Scientist: The target is a bacterial transferase hexapeptide repeat protein from Christensenella, possibly just one domain: MITKVKGKTPQIDATAFVHKSAVVAGDVILKENASVWPCAVVRGDIGQPILIGKNSNVQDNSVLHTNDEEPLVIGDNVVVGHNANLHSCEIGEGSLIGIGAVVLDGVKIGKNCLVAAGALVTPNKEFPDGSMIMGSPAKATRTLGQKDIDYQRSLVEHYVNEAKEYLETEEEQ

The starting design is an 82-residue minibinder: GRSRDYDFARERAREALEWVRENEEDIKESYREWKEENGVGDSEEDFYAFMGEYFDKNDNGFSFAELFFTGEHKEVYRLFVN

Folding the sequences together gives this model.
């Protein structure tokens, strides 16, 4: 469901995929090949935008929202795993947010990072490019290697291709 | 339209875990040596630093990151620390 809220209509690139059971509301921007999966919620209703970059995916049951002072910015080639909860944070391009992770207000995650499944990234934390971030409360534990970066890109490509198959087989576009 | 199965990443992670189990004894020995060389104990942080290096050095077809997307890293930790 794609809905207007408080005079703002989501700006969705023609190549982007939004599952019919997902909610995309208000001041939301979906770039080329971005995708929003079953039961995900992307709600830009409080005066700050939500941006989802090229090729990025917001997977099943994930919730993206903002406070009234800080936007939510997802860079290009980002994976937001199932059941993630992102609130007013910045996620650098090529990063992966693990299943069930929570990333809170004012957090800035660099390029090619990994937030481990179930991690709690507490407010205003900043992580440089290539950080592997885990725990509750989360901290960086090592730097990602090239094999890790390649894996994360391959997962992005997988979801771009899966979204294209959904667009081709959906009868109600 | 019908939904597709999204378990691709989980299947990859389970295969990586299987590789870890197959190599458990070699990993245990390497971890013991690594801890001595670095003067550290069994903290979760130090274990994952070791395992990341171990995966980076092995041409096993997996990245260590695959274990963190769906949570299998916790199971790996329990194999070697508890």
């Amino acid at each position: 469901m794609i809905t207007k809220v408080k005079g703002k209509t989501p700006q969705i690139d023609a190549t982007a995929f939004v599952h019919k059971s997902a909610v995309v509301a208000g001041d939301v921007i979906l770039k080329e090949n971005a995708s929003v999966w079953p039961c995900a919620v992307v709600r830009g209703d409080i005066g700050q935008p939500i941006l989802i970059g090229k090729n990025s995916n917001v997977q099943d049951n994930s919730v993206l929202h903002t406070n009234d002072e800080e936007p939510l910015v997802i860079g290009d080639n980002v994976v937001v795993g199932h059941n993630a909860n992102l609130h007013s944070c910045e996620i650098g391009e090529g990063s992966l947010i693990g299943i069930g992770a929570v990333v809170l207000d004012g957090v800035k995650i660099g390029k090619n990072c990994l937030v481990a499944a179930g991690a709690l990234v507490t407010p205003n934390k900043e992580f440089p490019d290539g950080s592997m971030i885990m725990g509750s409360p989360a901290k960086a534990t090592r730097t990602l290697g090239q094999k890790d970066i390649d894996y994360q890109r391959s997962l992005v490509e997988h979801y771009v291709n899966e979204a294209k198959e959904y667009l081709e087989t959906e009868e109600e576009q | 339209g019908r939904s597709r199965d999204y378990d691709f990443a989980r299947e990859r992670a389970r295969e990586a875990l299987e590789w870890v189990r197959e190599n458990e004894e070699d990993i245990k020995e390497s971890y013991r040596e690594w801890k001595e060389e670095n003067g550290v104990g069994d903290s979760e942080e130090d274990f994952y630093a070791f395992m990341g290096e171990y995966f980076d050095k092995n041409d096993n077809g997996f990245s260590f990151a695959e274990l963190f997307f769906t949570g299998e890293h916790k199971e790996v930790y329990r194999l070697f620390v508890n």

How does it sit?

Colleague: Its third helix lays Phe68 and Phe69 against the target's largely nonpolar strands and loops. The stretch leading into that helix hydrogen-bonds to target Lys147 and Asp148, while its first helix meets target Leu155 and His158. All structures and effects here are computed predictions of the interface, not measurements.

Scientist: What does p.Asp5Ala do in the binder's first helix?

Colleague: It is expected to help. Asp5 has no stable contact, whereas alanine nestles against target His158 and Tyr159, and its backbone hydrogen-bonds to target Glu162. Removing a negative charge probably lets this end approach the glutamate. This variant becomes the running best.

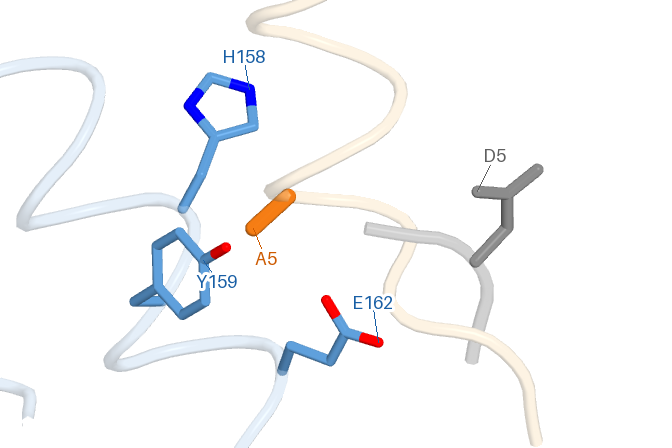
p.Asp5Ala by target His158, Tyr159 and Glu162, with the old binder overlaid on the new pose: old side chain gray, new orange, target residues blue. Only one of the repeated predictions is pictured each time, with dashes for its possible hydrogen bonds; some don't hold up in repeat predictions, and the text doesn't count them.

Scientist: Next, p.Asn58Gln in the loop before helix three, with p.Ala65Ile in that helix?

Colleague: The pair is expected to hurt. Gln58 only grazes target Lys147, losing asparagine's backbone hydrogen bond. Ile65 reaches more of the target, including Leu114 and Leu144, but loses alanine's backbone bond to Asp148. Those bonds may outweigh the added packing, though the mutations' effects cannot be separated.

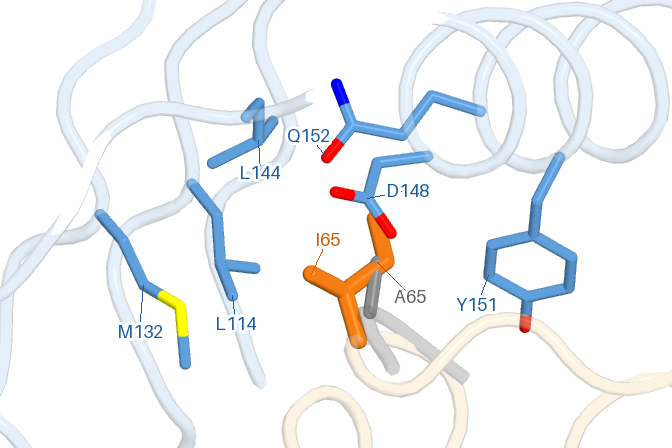
p.Ala65Ile among target Leu114, Leu144, Asp148 and Tyr151.

Scientist: And p.Phe8Tyr in helix one?

Colleague: It is expected to make little difference. Either ring rests against target His158, and the added hydroxyl finds no partner. Phenylalanine stays.

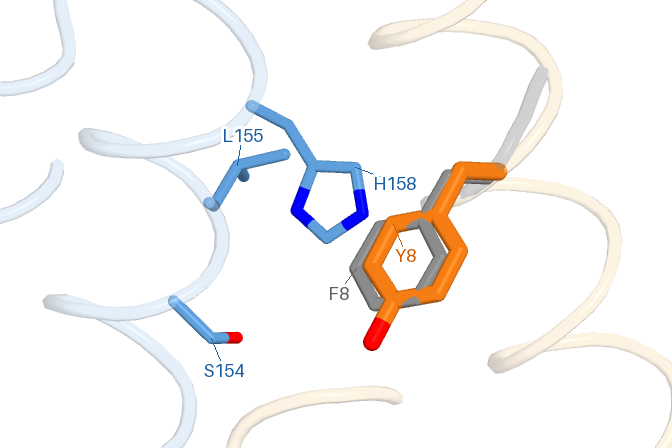
p.Phe8Tyr beside target Ser154, Leu155 and His158.

Scientist: What about p.Phe68Gln in helix three?

Colleague: That one is expected to help. Glutamine gives up the ring's contacts with target Ala116 and Met134, but keeps Leu114, Met132 and the backbone bond to Ala117, and adds a hydrogen bond to Arg142. A slimmer, flexible side chain may fit this site more comfortably. It joins Ala5 in the running best.

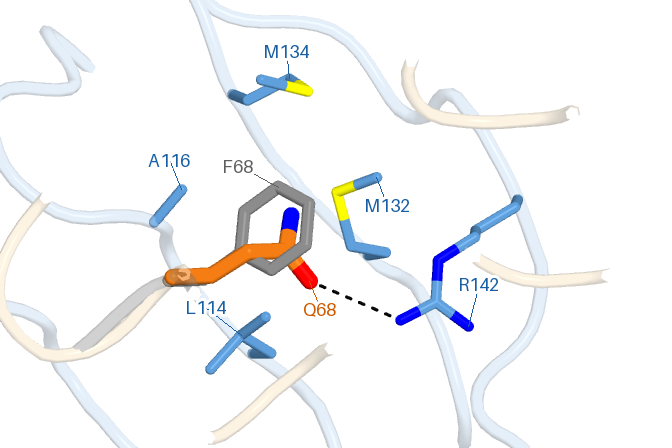
p.Phe68Gln among target Leu114, Met132, Met134 and Arg142.

Scientist: How does p.Asp56Phe fare in helix two?

Colleague: It is expected to hurt badly. Asp56 sits near the like-charged target Asp148, but phenylalanine removes that repulsion without making any lasting contact. A greasy ring probably suits this charged neighborhood poorly, and it cannot form the salt bridge with target Arg142 seen in the starting design.

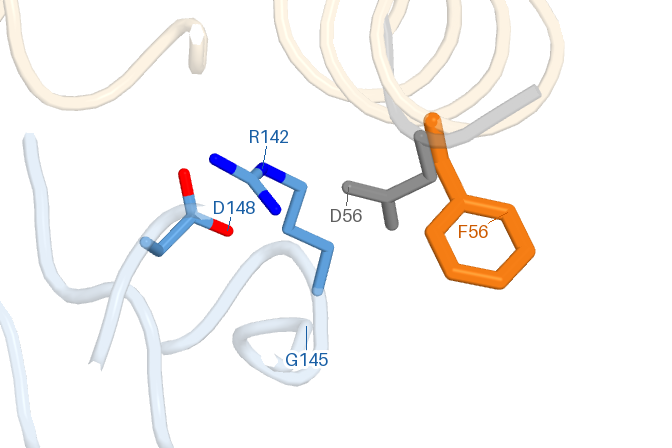
p.Asp56Phe near target Arg142, Gly145 and Asp148.

Scientist: And next door, p.Phe55Tyr?

Colleague: This is expected to hurt. Both residues hydrogen-bond to target Lys147 through the backbone, so the contacts don't explain the loss.

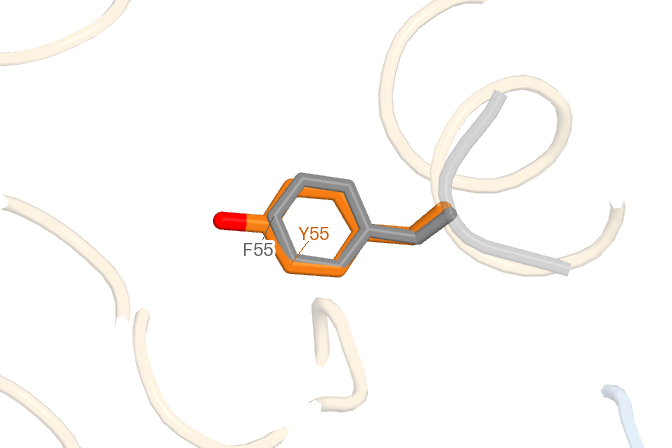
p.Phe55Tyr, with no target residue close enough to draw.

Scientist: Suppose p.Asp56Glu comes with p.Phe69Val in helix three?

Colleague: Together they are expected to hurt a great deal. Glu56 reaches target Gly145 and Lys147 but remains close to Asp148's negative charge. Val69 keeps the backbone bond to target Ile99 and touches Leu96 and Tyr151, yet loses the ring's packing with Val79, Gly81, Gly98, Ile99 and Leu155. Underfilling that pocket is a plausible cause, although either mutation could contribute.

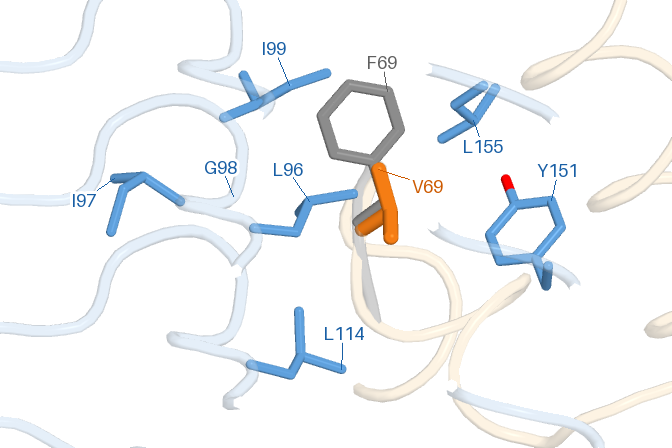
p.Phe69Val near target Leu96, Ile99, Tyr151 and Leu155.

Scientist: What happens with p.Gly61Asp in the loop?

Colleague: The expected effect is about neutral. Neither residue engages the target consistently, although binder Asn60 gains a backbone bond to target Lys147. The running best keeps glycine.

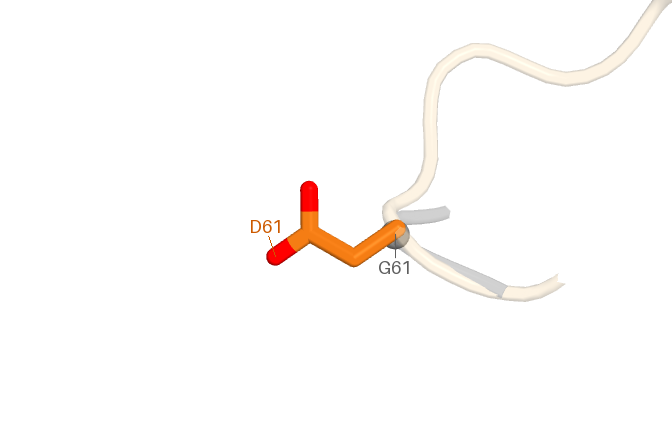
p.Gly61Asp, with no target residue near enough to show.

Scientist: Then p.Ser63Ile, just before helix three?

Colleague: It is expected to hurt severely. Serine tucks against target Lys147 and Asp148 and hydrogen-bonds to the latter. Isoleucine cannot make that bond and touches Lys147 and Tyr151 instead. Binder Ser3, Arg4 and Ala5 also lose their bonds to target Glu162, suggesting that the whole binder shifts.

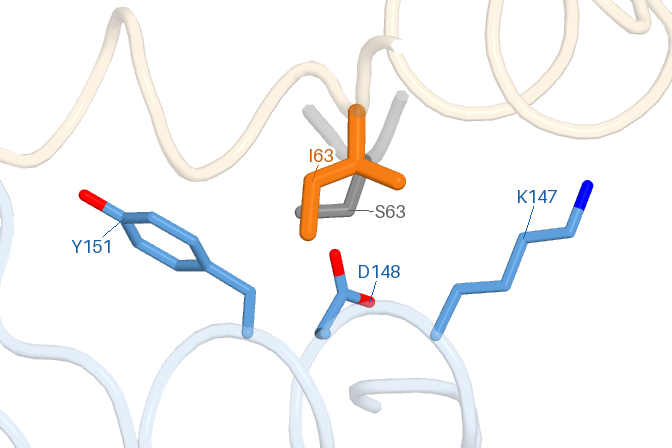
p.Ser63Ile beside target Lys147, Asp148 and Tyr151.

Scientist: And p.Ser63Gln at the same position?

Colleague: It too is expected to hurt severely. Glutamine does hydrogen-bond to target Asp148, but loses serine's snug contact with it, and binder Ser3 and Ala5 again let go of target Glu162. Taken together, the two variants suggest that this spot needs a small side chain, and polarity alone is not enough.

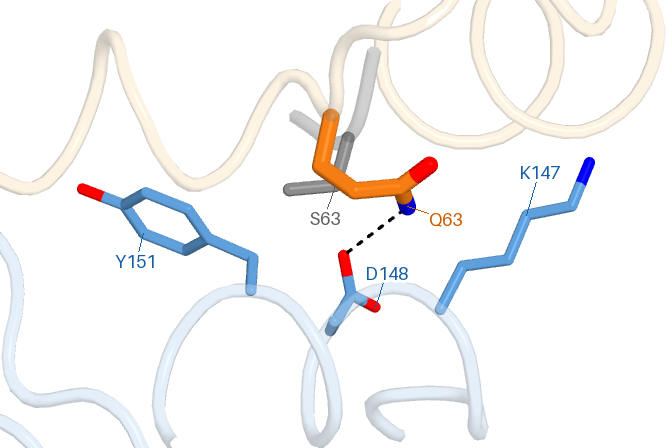
p.Ser63Gln beside target Lys147, Asp148 and Tyr151.

Scientist: What of p.Asn60Tyr in the same loop?

Colleague: That mutation is expected to hurt. Asparagine's hydrogen bond to target Lys147 gives way to one from tyrosine's backbone, and binder Phe62 loses its own backbone bond to that lysine. The ring may disturb how the loop cradles it.

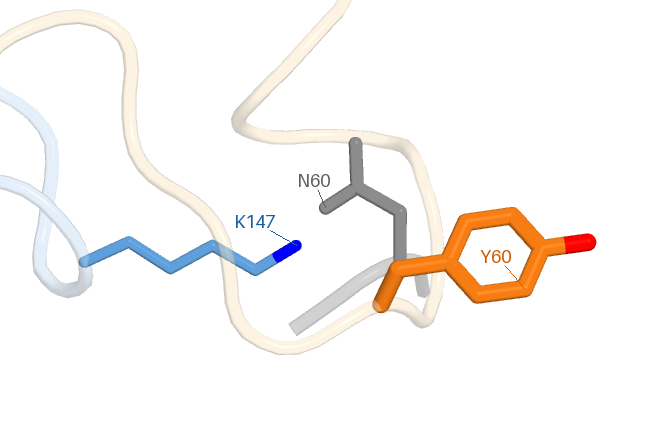
p.Asn60Tyr next to target Lys147.

Scientist: Back in helix three, p.Gln68Tyr?

Colleague: It is expected to hurt substantially. Tyrosine regains the original phenylalanine's contacts with target Ala116 and Met134 but drops the hydrogen bond to Arg142, and binder Ala65 loses touch with target Tyr151. Both aromatic residues trail glutamine here, so a bulky ring may crowd the site.

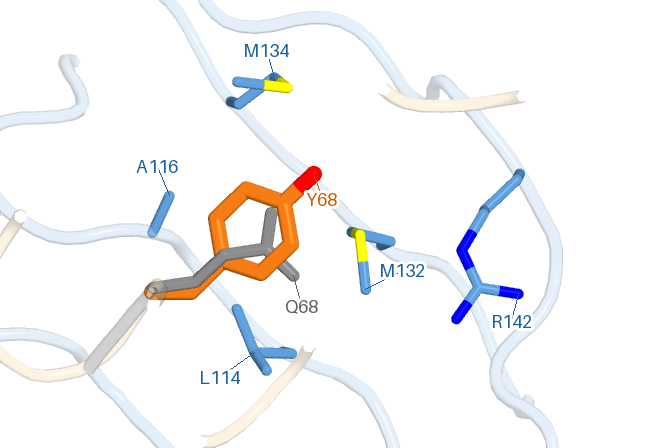
p.Gln68Tyr among target Leu114, Ala116, Met132, Met134 and Arg142.

Scientist: How about p.Glu66Asp in that helix?

Colleague: The change is expected to hurt. Both acids lie against target Tyr151, so the contacts offer no clear reason. Aspartate is shorter and generally less favorable in helices, which might matter.

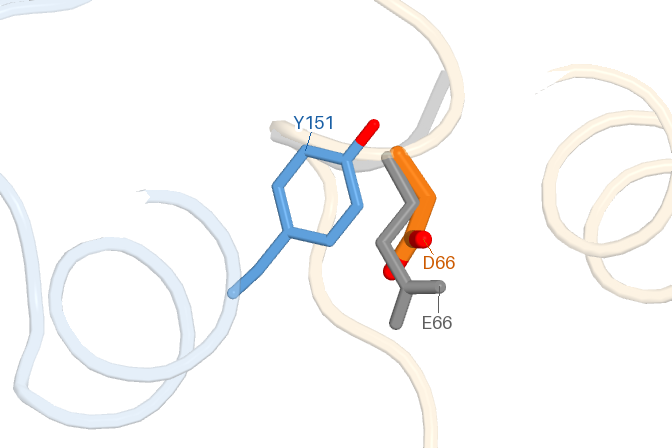
p.Glu66Asp beside target Tyr151.

Scientist: What about p.Glu45Arg in helix two, combined with p.Phe69Met?

Colleague: This variant is expected to hurt heavily. Reversing the charge at 45 removes a salt bridge with target Lys139, leaving only contact with Thr141. Met69 retains target Leu96 and Ile99 and adds Tyr151, but loses Val79, Gly81, Gly98 and Leu155. Like valine, it may fill the pocket less well than a flat ring, though again the blame could be shared.

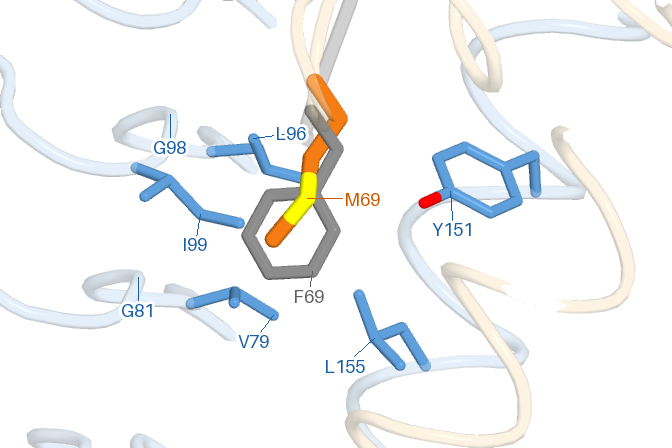
p.Phe69Met among target Val79, Leu96, Ile99, Tyr151 and Leu155.

Scientist: And p.Ala9Arg in helix one, with p.Tyr48Gln in helix two?

Colleague: They are expected to hurt greatly. Ala9 just brushes target Tyr151 and Leu155, whereas arginine hydrogen-bonds to His82 and Tyr159. Gln48 touches target Met134, as tyrosine does. However, binder Tyr6 loses target Ile99, and binder Phe8 loses target His158. Arginine may wedge its neighbors away, but its effect is not isolated.

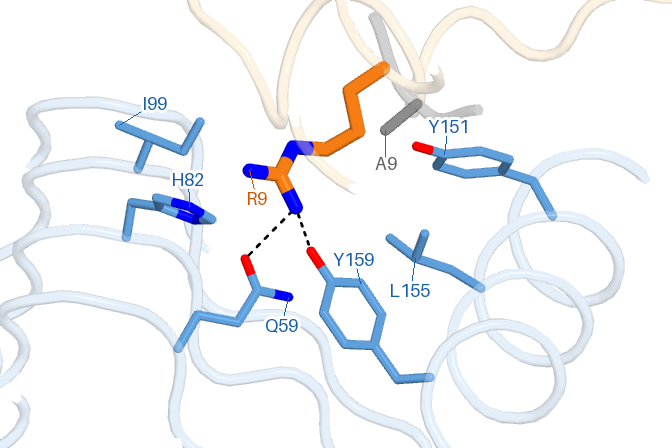
p.Ala9Arg near target His82, Tyr151, Leu155 and Tyr159.

Scientist: What does the loop mutation p.Phe62Leu do alongside p.Gln68Leu?

Colleague: The combination is expected to help. Leu62 preserves the backbone bond to target Lys147. Leu68 gives up the bond to target Arg142 but touches Ala116 and Met134 as well as Leu114 and Met132, perhaps covering this nonpolar patch without a ring's bulk. Binder Phe8 and Arg12 also gain contact with target Tyr151. Neither mutation can be credited alone, and both enter the running best.

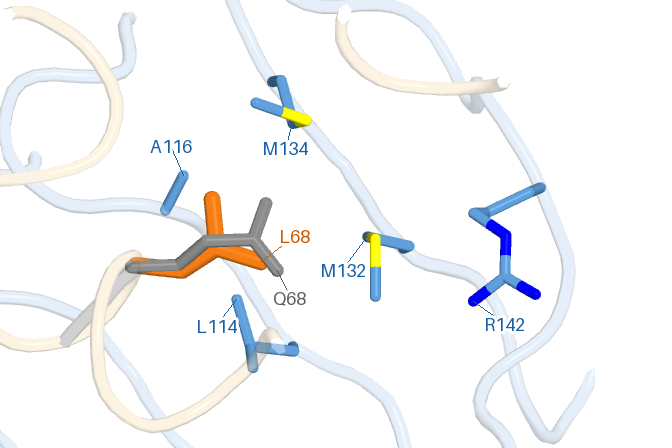
p.Gln68Leu among target Leu114, Ala116, Met132, Met134 and Arg142.

Scientist: What does p.Phe8Tyr do on this background?

Colleague: It is expected to change little. Tyrosine adds a hydrogen bond to target Ser154 and keeps Leu155 and His158, but loses Tyr151. The gain and loss may cancel, and phenylalanine stays.

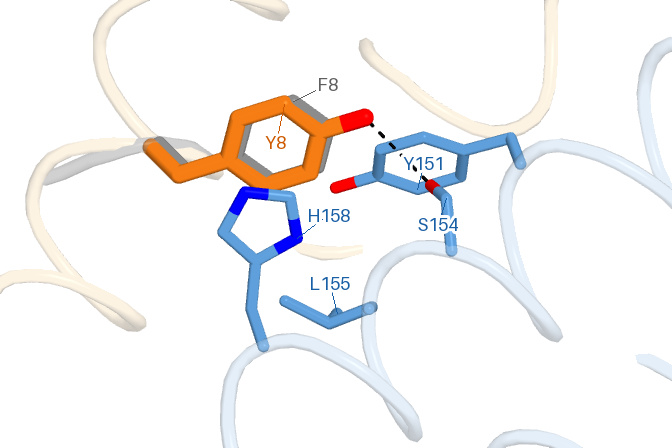
p.Phe8Tyr beside target Tyr151, Ser154, Leu155 and His158.

Scientist: Which design is best overall?

Colleague: The one carrying p.Asp5Ala, p.Phe62Leu and p.Phe68Leu relative to the start. It is predicted to be far better than the starting design, with a confidently modelled interface.

Its sequence is: GRSRAYDFARERAREALEWVRENEEDIKESYREWKEENGVGDSEEDFYAFMGEYFDKNDNGLSFAELLFTGEHKEVYRLFVN

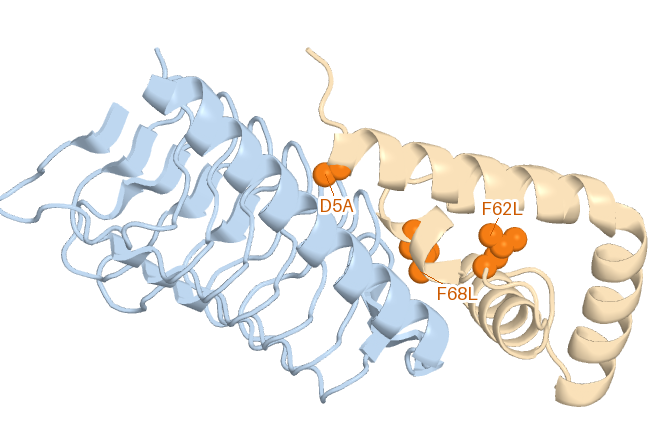
The final complex, with the target pale blue, the binder pale orange and side chains that differ from the start as orange spheres.

Scientist: So what does this target want from a binder?

Colleague: The predictions favor a nonpolar center: binder Phe69 in the pocket around target Leu96, Ile99 and Leu155, and a nonaromatic residue at 68 against target Leu114, Met132 and Met134. Leucine, accompanied by Leu62, does best there, and glutamine also beats phenylalanine.

Beside that center, they favor backbone hydrogen bonds from binder positions 55, 58 and 62 to target Lys147, and from 64 and 65 to target Asp148, with a small serine at 63. In the binder's first helix, alanine suits position 5 near target Glu162, and either phenylalanine or tyrosine serves at 8.

They favor keeping binder Phe55, Asp56, Asn60 and Glu66, and avoiding bulk at 63 or rings at 56, 60 and 68. On the weaker evidence of paired mutations, they also disfavor replacing Phe69, reversing the charge at 45, or enlarging Ala9 or Ala65, even when the larger side chain makes new contacts.